# Tuning a nanobody against an archaeal ASCH domain protein

The target was an ASCH domain-containing protein from Candidatus Bathyarchaeota archaeon.

Target sequence: MKTLVFSKEYKNKILSGKKTSTLRLKTLLKKGDLVNIIVGGEKIGVAKIIQVKKVTLKELSTSEVIKDGFKSKKQLLKALRKHYPSANLTEQTTLYLITFLLQ

Starting nanobody, numbered sequentially along the chain: QVQLVESGGGLVQPRGSLRLSCAASGFTSKIFSISWYRQAPGKEREMVSTIFFANGLKNYSDSVKGRFTISRDNAKNTVYLHMNSLKPEDTAVYYCNARTSSSRPWGQGTQVTVSS

Co-folded model of the target and the binder:
């Protein structure tokens, strides 16, 4: 079974429904896939992938930013830069917005 | 320990409606969400709908979208599944399940039978 891995700080947001998506530079995931959700090295459950959407950071709506678990695009970009420190992220950078449903 | 009790199952005609209840009690753990699952004879258990307690977010499987509604009565710690436009394919044992800070308790299930 495929895996989505998250930093430990996202555990409660994922469990509470405050984070229902993730942004990744690359993915092999597609709608309908089942994945293990690993947070801080701990498996917290299985999720179904319900959408994989190719986006730029410029295109992200306020609704999509909130569903990703952030209060603002600025906060989201700060988190992305921490997770991808060697990537040269700009508003034109293409990413995959992966929406998941905990089972 | 969280305990879940389903009720409201029964025999119903096609295109009929039914409301299932999932009463949660006896908990010392935080409930993150309650989900309805169903299992028809010879099939795997499948998720039907979920409601998250913190923000009221609701999700539905494609097979029930537009026909079923999940809701929560905050005062009674009860989650409802209102099923409309029922089809013979909806015949199953329906279970509720809670995702809590410590466990994933299941109810005993309630039978829904949609006969043609």
């Amino acid at each position: 079974m495929k895996t989505l891995v998250f930093s430990k700080e996202y555990k409660n947001k994922i469990l509470s429904g405050k984070k229902t998506s993730t942004l990744r530079l690359k993915t092999l995931l597609k709608k309908g896939d089942l994945v293990n959700i690993i947070v801080g090295g701990e498996k917290i459950g299985v999720a179904k992938i319900i959408q994989v959407k190719k986006v730029t950071l410029k295109e992200l709506s306020t609704s999509e930013v909130i569903k990703d678990g952030f209060k603002s695009k600025k906060q989201l970009l700060k988190a992305l830069r921490k997770h991808y420190p060697s990537a040269n992220l700009t508003e034109q950078t293409t990413l995959y917005l992966i929406t998941f449903l905990l089972q | 320990q969280v305990q879940l009790v389903e009720s409201g199952g029964g025999l119903v005609q096609p295109r009929g409606s039914l409301r299932l209840s999932c009463a949660a009690s006896g908990f010392t753990s935080k409930i993150f969400s309650i989900s309805w699952y169903r299992q028809a004879p010879g099939k795997e258990r499948e998720m039907v709908s979920t409601i998250f307690f913190a923000n009221g977010l609701k999700n539905y499987s494609d097979s029930v979208k537009g026909r079923f509604t999940i809701s929560r009565d905050n005062a009674k710690n009860t989650v409802y599944l209102h099923m409309n436009s029922l089809k013979p394919e909806d015949t199953a044992v329906y279970y509720c399940n809670a995702r809590t800070s410590s466990s994933r308790p299941w109810g005993q299930g309630t039978q829904v039978t949609v006969s043609s």

Every structure and outcome here was computed, and none has been confirmed by experiment.

## 1. R99M

The nanobody's R99, in CDR3, lay against target L15 and hydrogen-bonded to the backbone of target I44 and Q103. With methionine there, the mutant ranked far worse than its parent, the starting design, and had no reliable binding pose. Methionine is long and flexible like arginine, but its side chain donates no hydrogen bonds, which probably explains the loss.

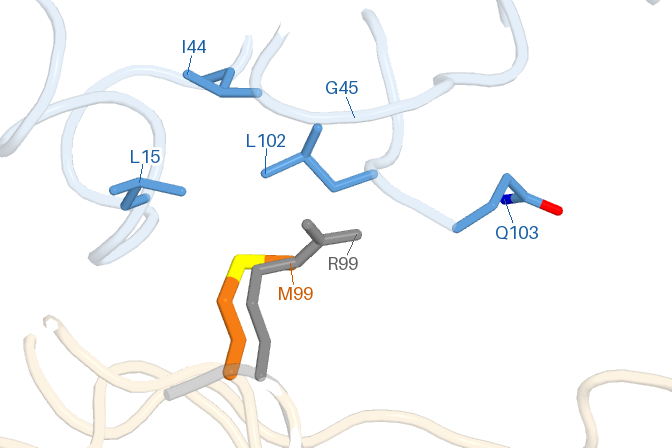
R99M near target L15, I44 and Q103, with the old side chain gray, the new one orange and target residues blue. These views use one predicted model apiece and draw its polar contacts as dashes; the discussion ignores those that don't recur across predictions.

## 2. F52L

In CDR2, F52 rested on target S16 and G17. The calculation disfavored leucine here. L52 touched target G17 and L101, and the nanobody shifted, gaining contacts with target K18 and T20 while R99 lost its hydrogen bonds to I44 and Q103. A flat ring may sit better than a branched chain on the backbone that glycine leaves exposed.

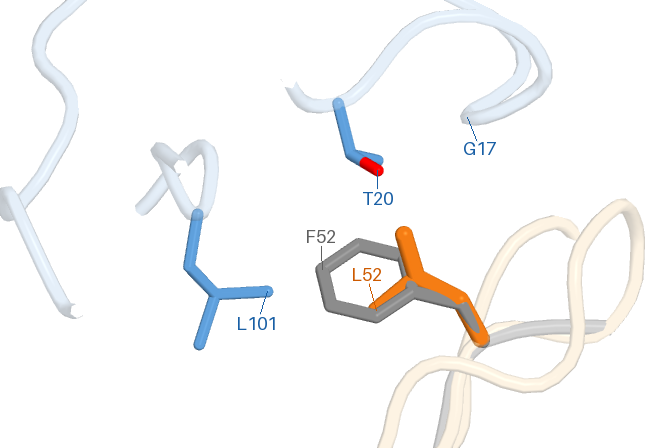
F52L with target G17, T20 and L101, the old binder laid onto the new pose.

## 3. R99I

Isoleucine replaced the arginine that reached target L15, I44 and Q103. By the model, this mutant was far less likely to bind, and no convincing complex emerged. A hydrophobic side chain might suit L15, but it offers nothing to backbone carbonyls.

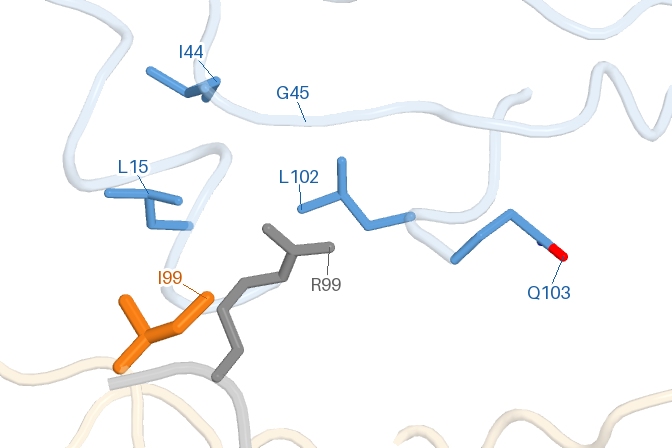
R99I beside target L15, I44 and Q103.

## 4. F32Y

F32, in CDR1, packed against L15 and S16 at the end of a target helix. The tyrosine mutant ranked better and became the parent. Y32 kept the same partners, so the contacts do not explain the gain, though a hydroxyl may make the ring more comfortable near polar residues and water.

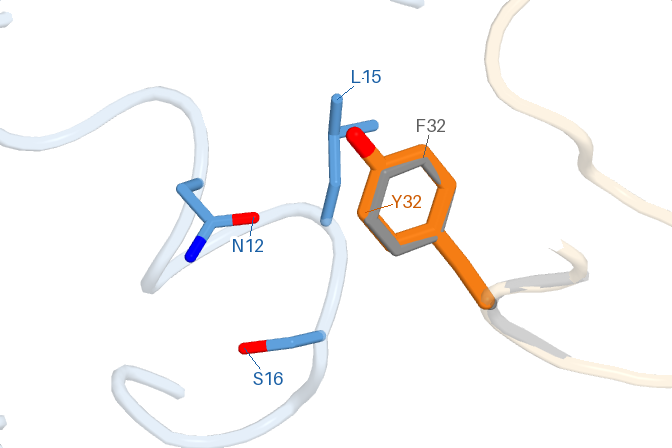
F32Y next to target N12, L15 and S16.

## 5. R99N

In the new parent, R99 still bonded to the backbone of target I44 and Q103, and it leaned on L102. Asparagine was strongly disfavored, leaving the model unable to place the nanobody with confidence. Its amide can donate hydrogen bonds, but it is neutral and probably too short to stand in for arginine.

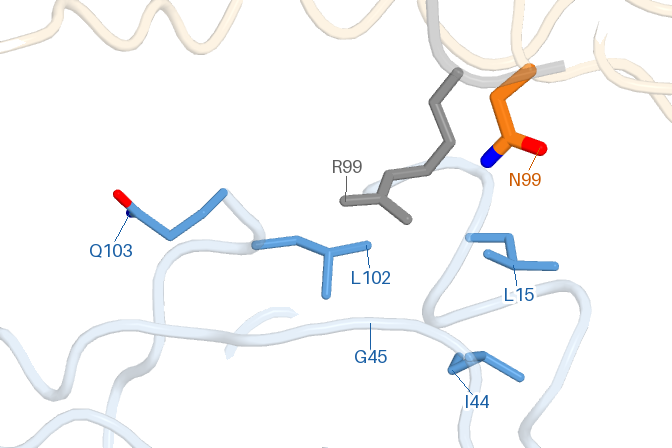
R99N with target I44, L102 and Q103.

## 6. K30Q

The CDR1 residue K30 only grazed target N12. Switching to glutamine left the ranking essentially unchanged, and the parent was kept. Q30 had no consistent contact with the target, suggesting that this position lies at the rim, where its charge matters little.

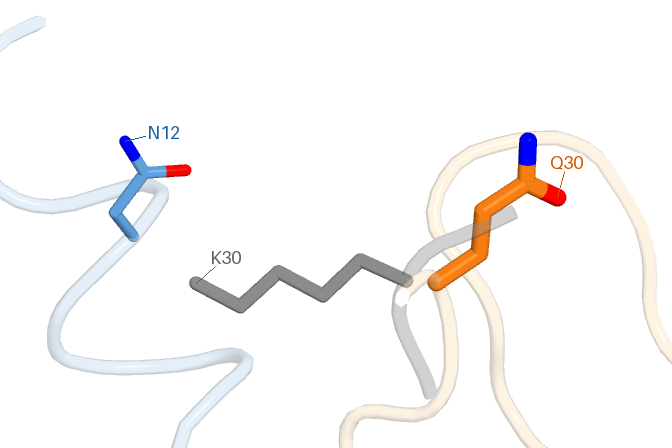
K30Q near target N12.

## 7. R104G

R104, another CDR3 arginine, hydrogen-bonded to the backbone of target Q103. The glycine mutant ranked far worse and yielded no dependable pose. Q103 ends the target sequence used here, so its terminal carboxylate may attract a positive side chain. Glycine removes that side chain and could also loosen the loop.

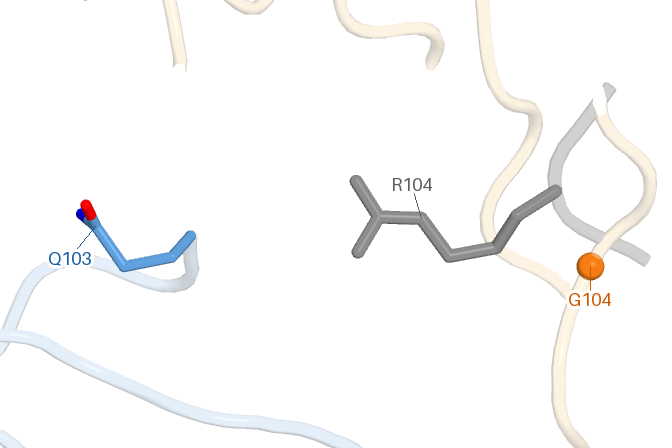
R104G beside target Q103.

## 8. Y32I

The nanobody's Y32 covered target L15 and S16. Isoleucine in its place made binding much less likely, by the model. I32 touched only S16 and the pose moved: nanobody F52 slid from S16 toward target T20 and L101, while M47 lost target Q103. The shorter side chain apparently could not span the helix end as a ring did.

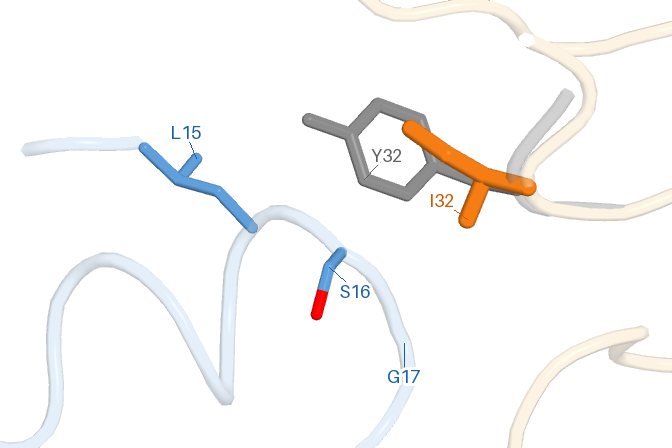
Y32I with target L15, S16 and G17, the old binder laid onto the new pose.

## 9. Y32R

Arginine was next to replace the ring lying on target L15 and S16. The calculation strongly disfavored it and found no trustworthy arrangement of the pair. Arginine has the reach, but a flexible, charged chain is presumably a poor cover for leucine.

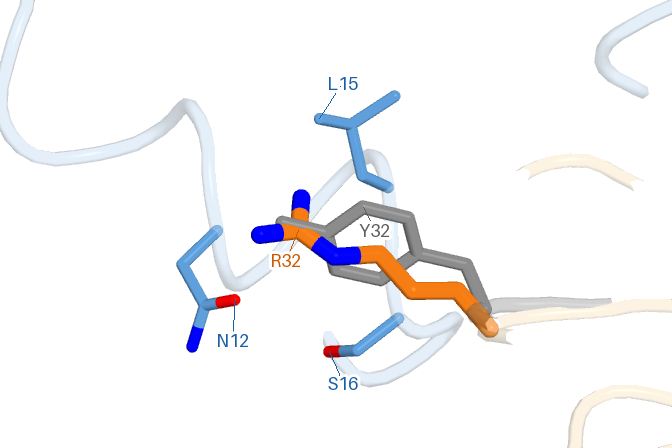
Y32R near target N12, L15 and S16, the mutant laid onto the earlier design's pose.

## 10. N59V

N59, in CDR2, touched L101 on a target strand. With valine, the design ranked far worse. V59 still met L101, while nanobody F52 gained target L15 and M47 lost target Q103. These modest changes do not readily explain so large a drop, but added hydrophobicity alone was evidently not enough.

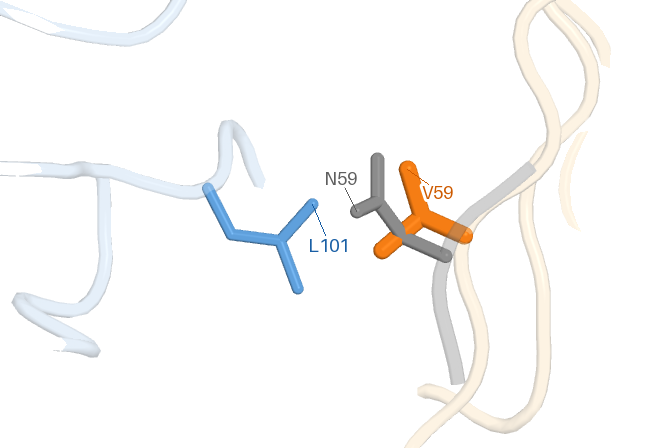
N59V against target L101.

## 11. Y32V

This substitution put valine in place of the tyrosine on target L15 and S16. The mutant was far less likely to bind, by the model. Like isoleucine, valine kept only S16 and the nanobody shifted, this time costing R99 its hydrogen bond to target I44. A ring at position 32 seems to help hold the rest of the interface in register.

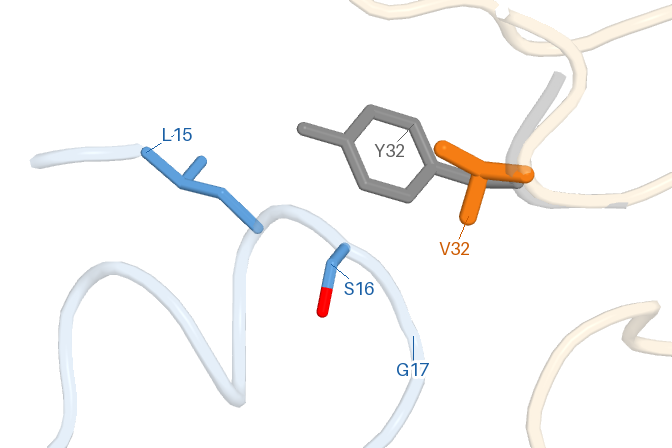
Y32V with target L15, S16 and G17, the old binder laid onto the new pose.

## 12. N55P

N55, in the CDR2 turn, hydrogen-bonded to the backbone of target G17. Proline was heavily disfavored, and the predicted complex became unreliable. It cannot donate a hydrogen bond, and its rigid ring may also distort the turn. This mutant cannot separate those effects.

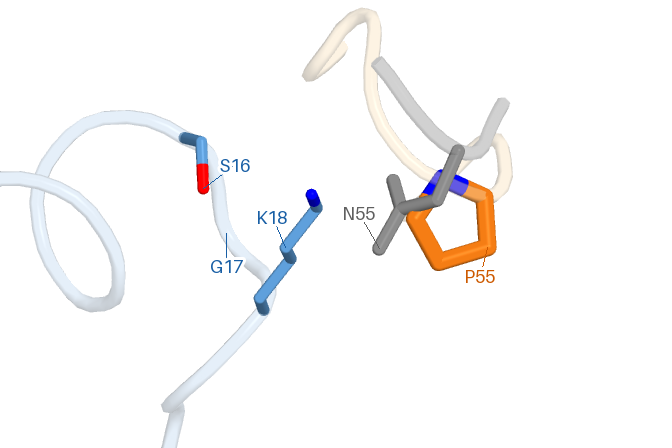
N55P near target S16, G17 and K18.

## 13. R104N

Asparagine took the place of the arginine bonded to target Q103. The result ranked far below the parent. N104 made no lasting target contact, and a new hydrogen bond from nanobody Y37 to the Q103 backbone did not make up for it. Length and positive charge are the likely missing ingredients.

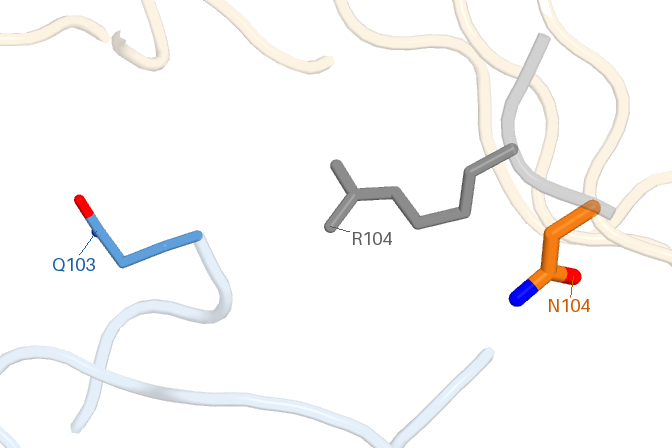
R104N beside target Q103.

## 14. R104Y

The same arginine, with its bond to the target's Q103 backbone, was exchanged for tyrosine. By the model, binding became much less likely, with no well-defined pose. Tyrosine is large and has a hydrogen-bond donor, so the result suggests that charge or flexibility matters too.

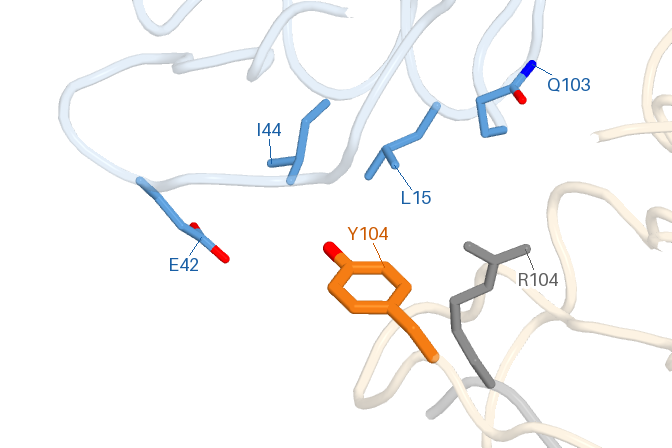
R104Y with target L15, E42, I44 and Q103.

## 15. N59Y

Tyrosine replaced the small amide that touched target L101. The calculation favored this mutant, which was carried forward as the parent. Y59 stayed on L101, and nanobody F52 now reached that leucine as well. A broad ring probably covers it more fully than asparagine or valine can.

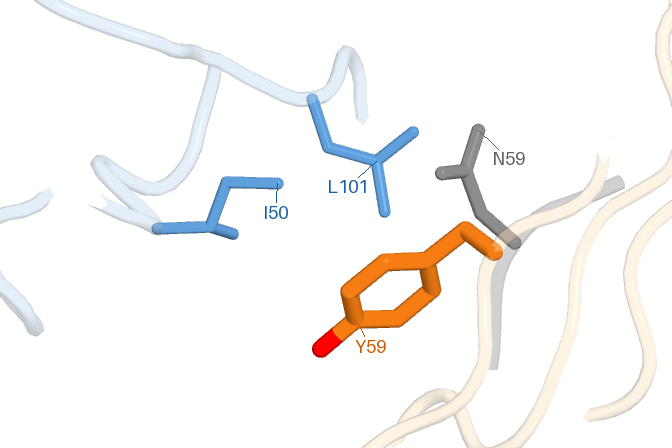
N59Y near target I50 and L101.

## 16. Y59F

The newly installed Y59 lay on target L101, and phenylalanine removed only its hydroxyl. The mutant ranked better and took over as the parent. F59 contacted both T20 and L101 on the target, and nanobody T50 joined the cluster around L101. Without a polar tip, the ring may settle more snugly into this largely nonpolar patch.

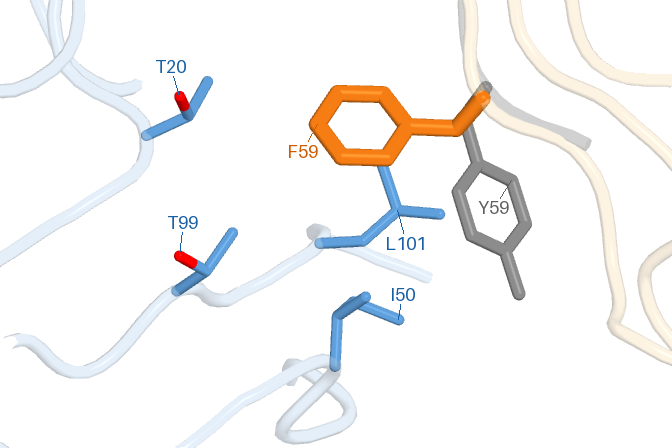
Y59F with target T20, I50, T99 and L101.

## 17. F52I

By now, the nanobody's F52 spanned target S16, G17 and L101. Isoleucine ranked worse, so the parent stood. I52 retained only G17, nanobody M47 lost target L101 and Q103, and N55 lost its hydrogen bond to G17. New contacts with target L15, K18 and K67 did not compensate. As with leucine, a branched chain seemed unable to replace the ring's broad face.

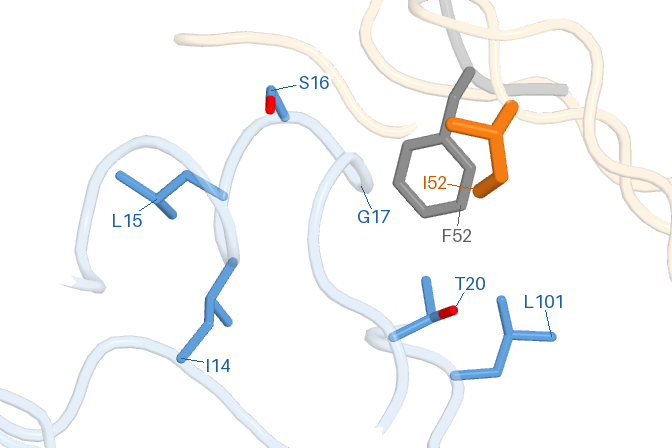
F52I among target L15, S16, G17, T20 and L101.

## The best design

The best design was mutant 16, which carried F32Y and N59F, the latter reached by way of tyrosine. It ranked far better than the start and had a confidently predicted interface.

Final sequence: QVQLVESGGGLVQPRGSLRLSCAASGFTSKIYSISWYRQAPGKEREMVSTIFFANGLKFYSDSVKGRFTISRDNAKNTVYLHMNSLKPEDTAVYYCNARTSSSRPWGQGTQVTVSS

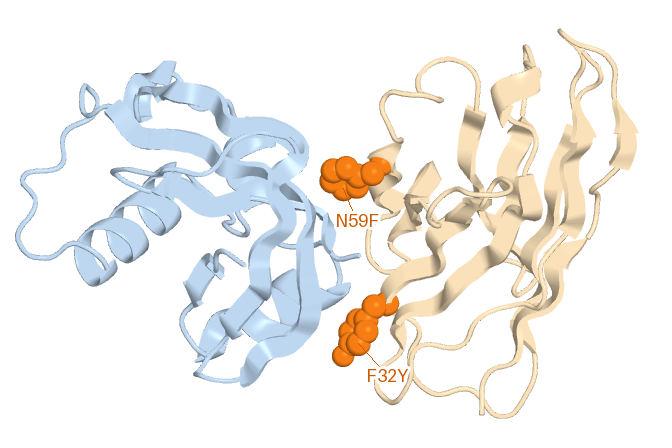
The final complex, with the target pale blue, the binder pale orange and the side chains that differ from the start as orange spheres.

## What this target wants

The predictions favor aromatic rings over the target's L15–G17 stretch and around its L101. On the nanobody, that means tyrosine at 32 on L15 and S16, phenylalanine at 52 bridging S16, G17 and L101, and phenylalanine at 59 on T20 and L101. Hydroxyl preference was local: tyrosine beat phenylalanine at 32, and the reverse held at 59.

They also favor hydrogen bonds to the target's backbone, from nanobody R99 to I44 and Q103, R104 to Q103, and N55 to G17. If the natural protein continues past Q103, the arginines' value may partly reflect where this sequence ends. Nanobody M47, T50 and L57 added packing, and D62 formed a salt bridge with target K31, but none of these was varied.

The calculations argue against branched aliphatic side chains at 32, 52 and 59, arginine at 32, proline at 55, and every replacement tried for R99 or R104. Only position 30, at the rim, took a substitution with no apparent effect.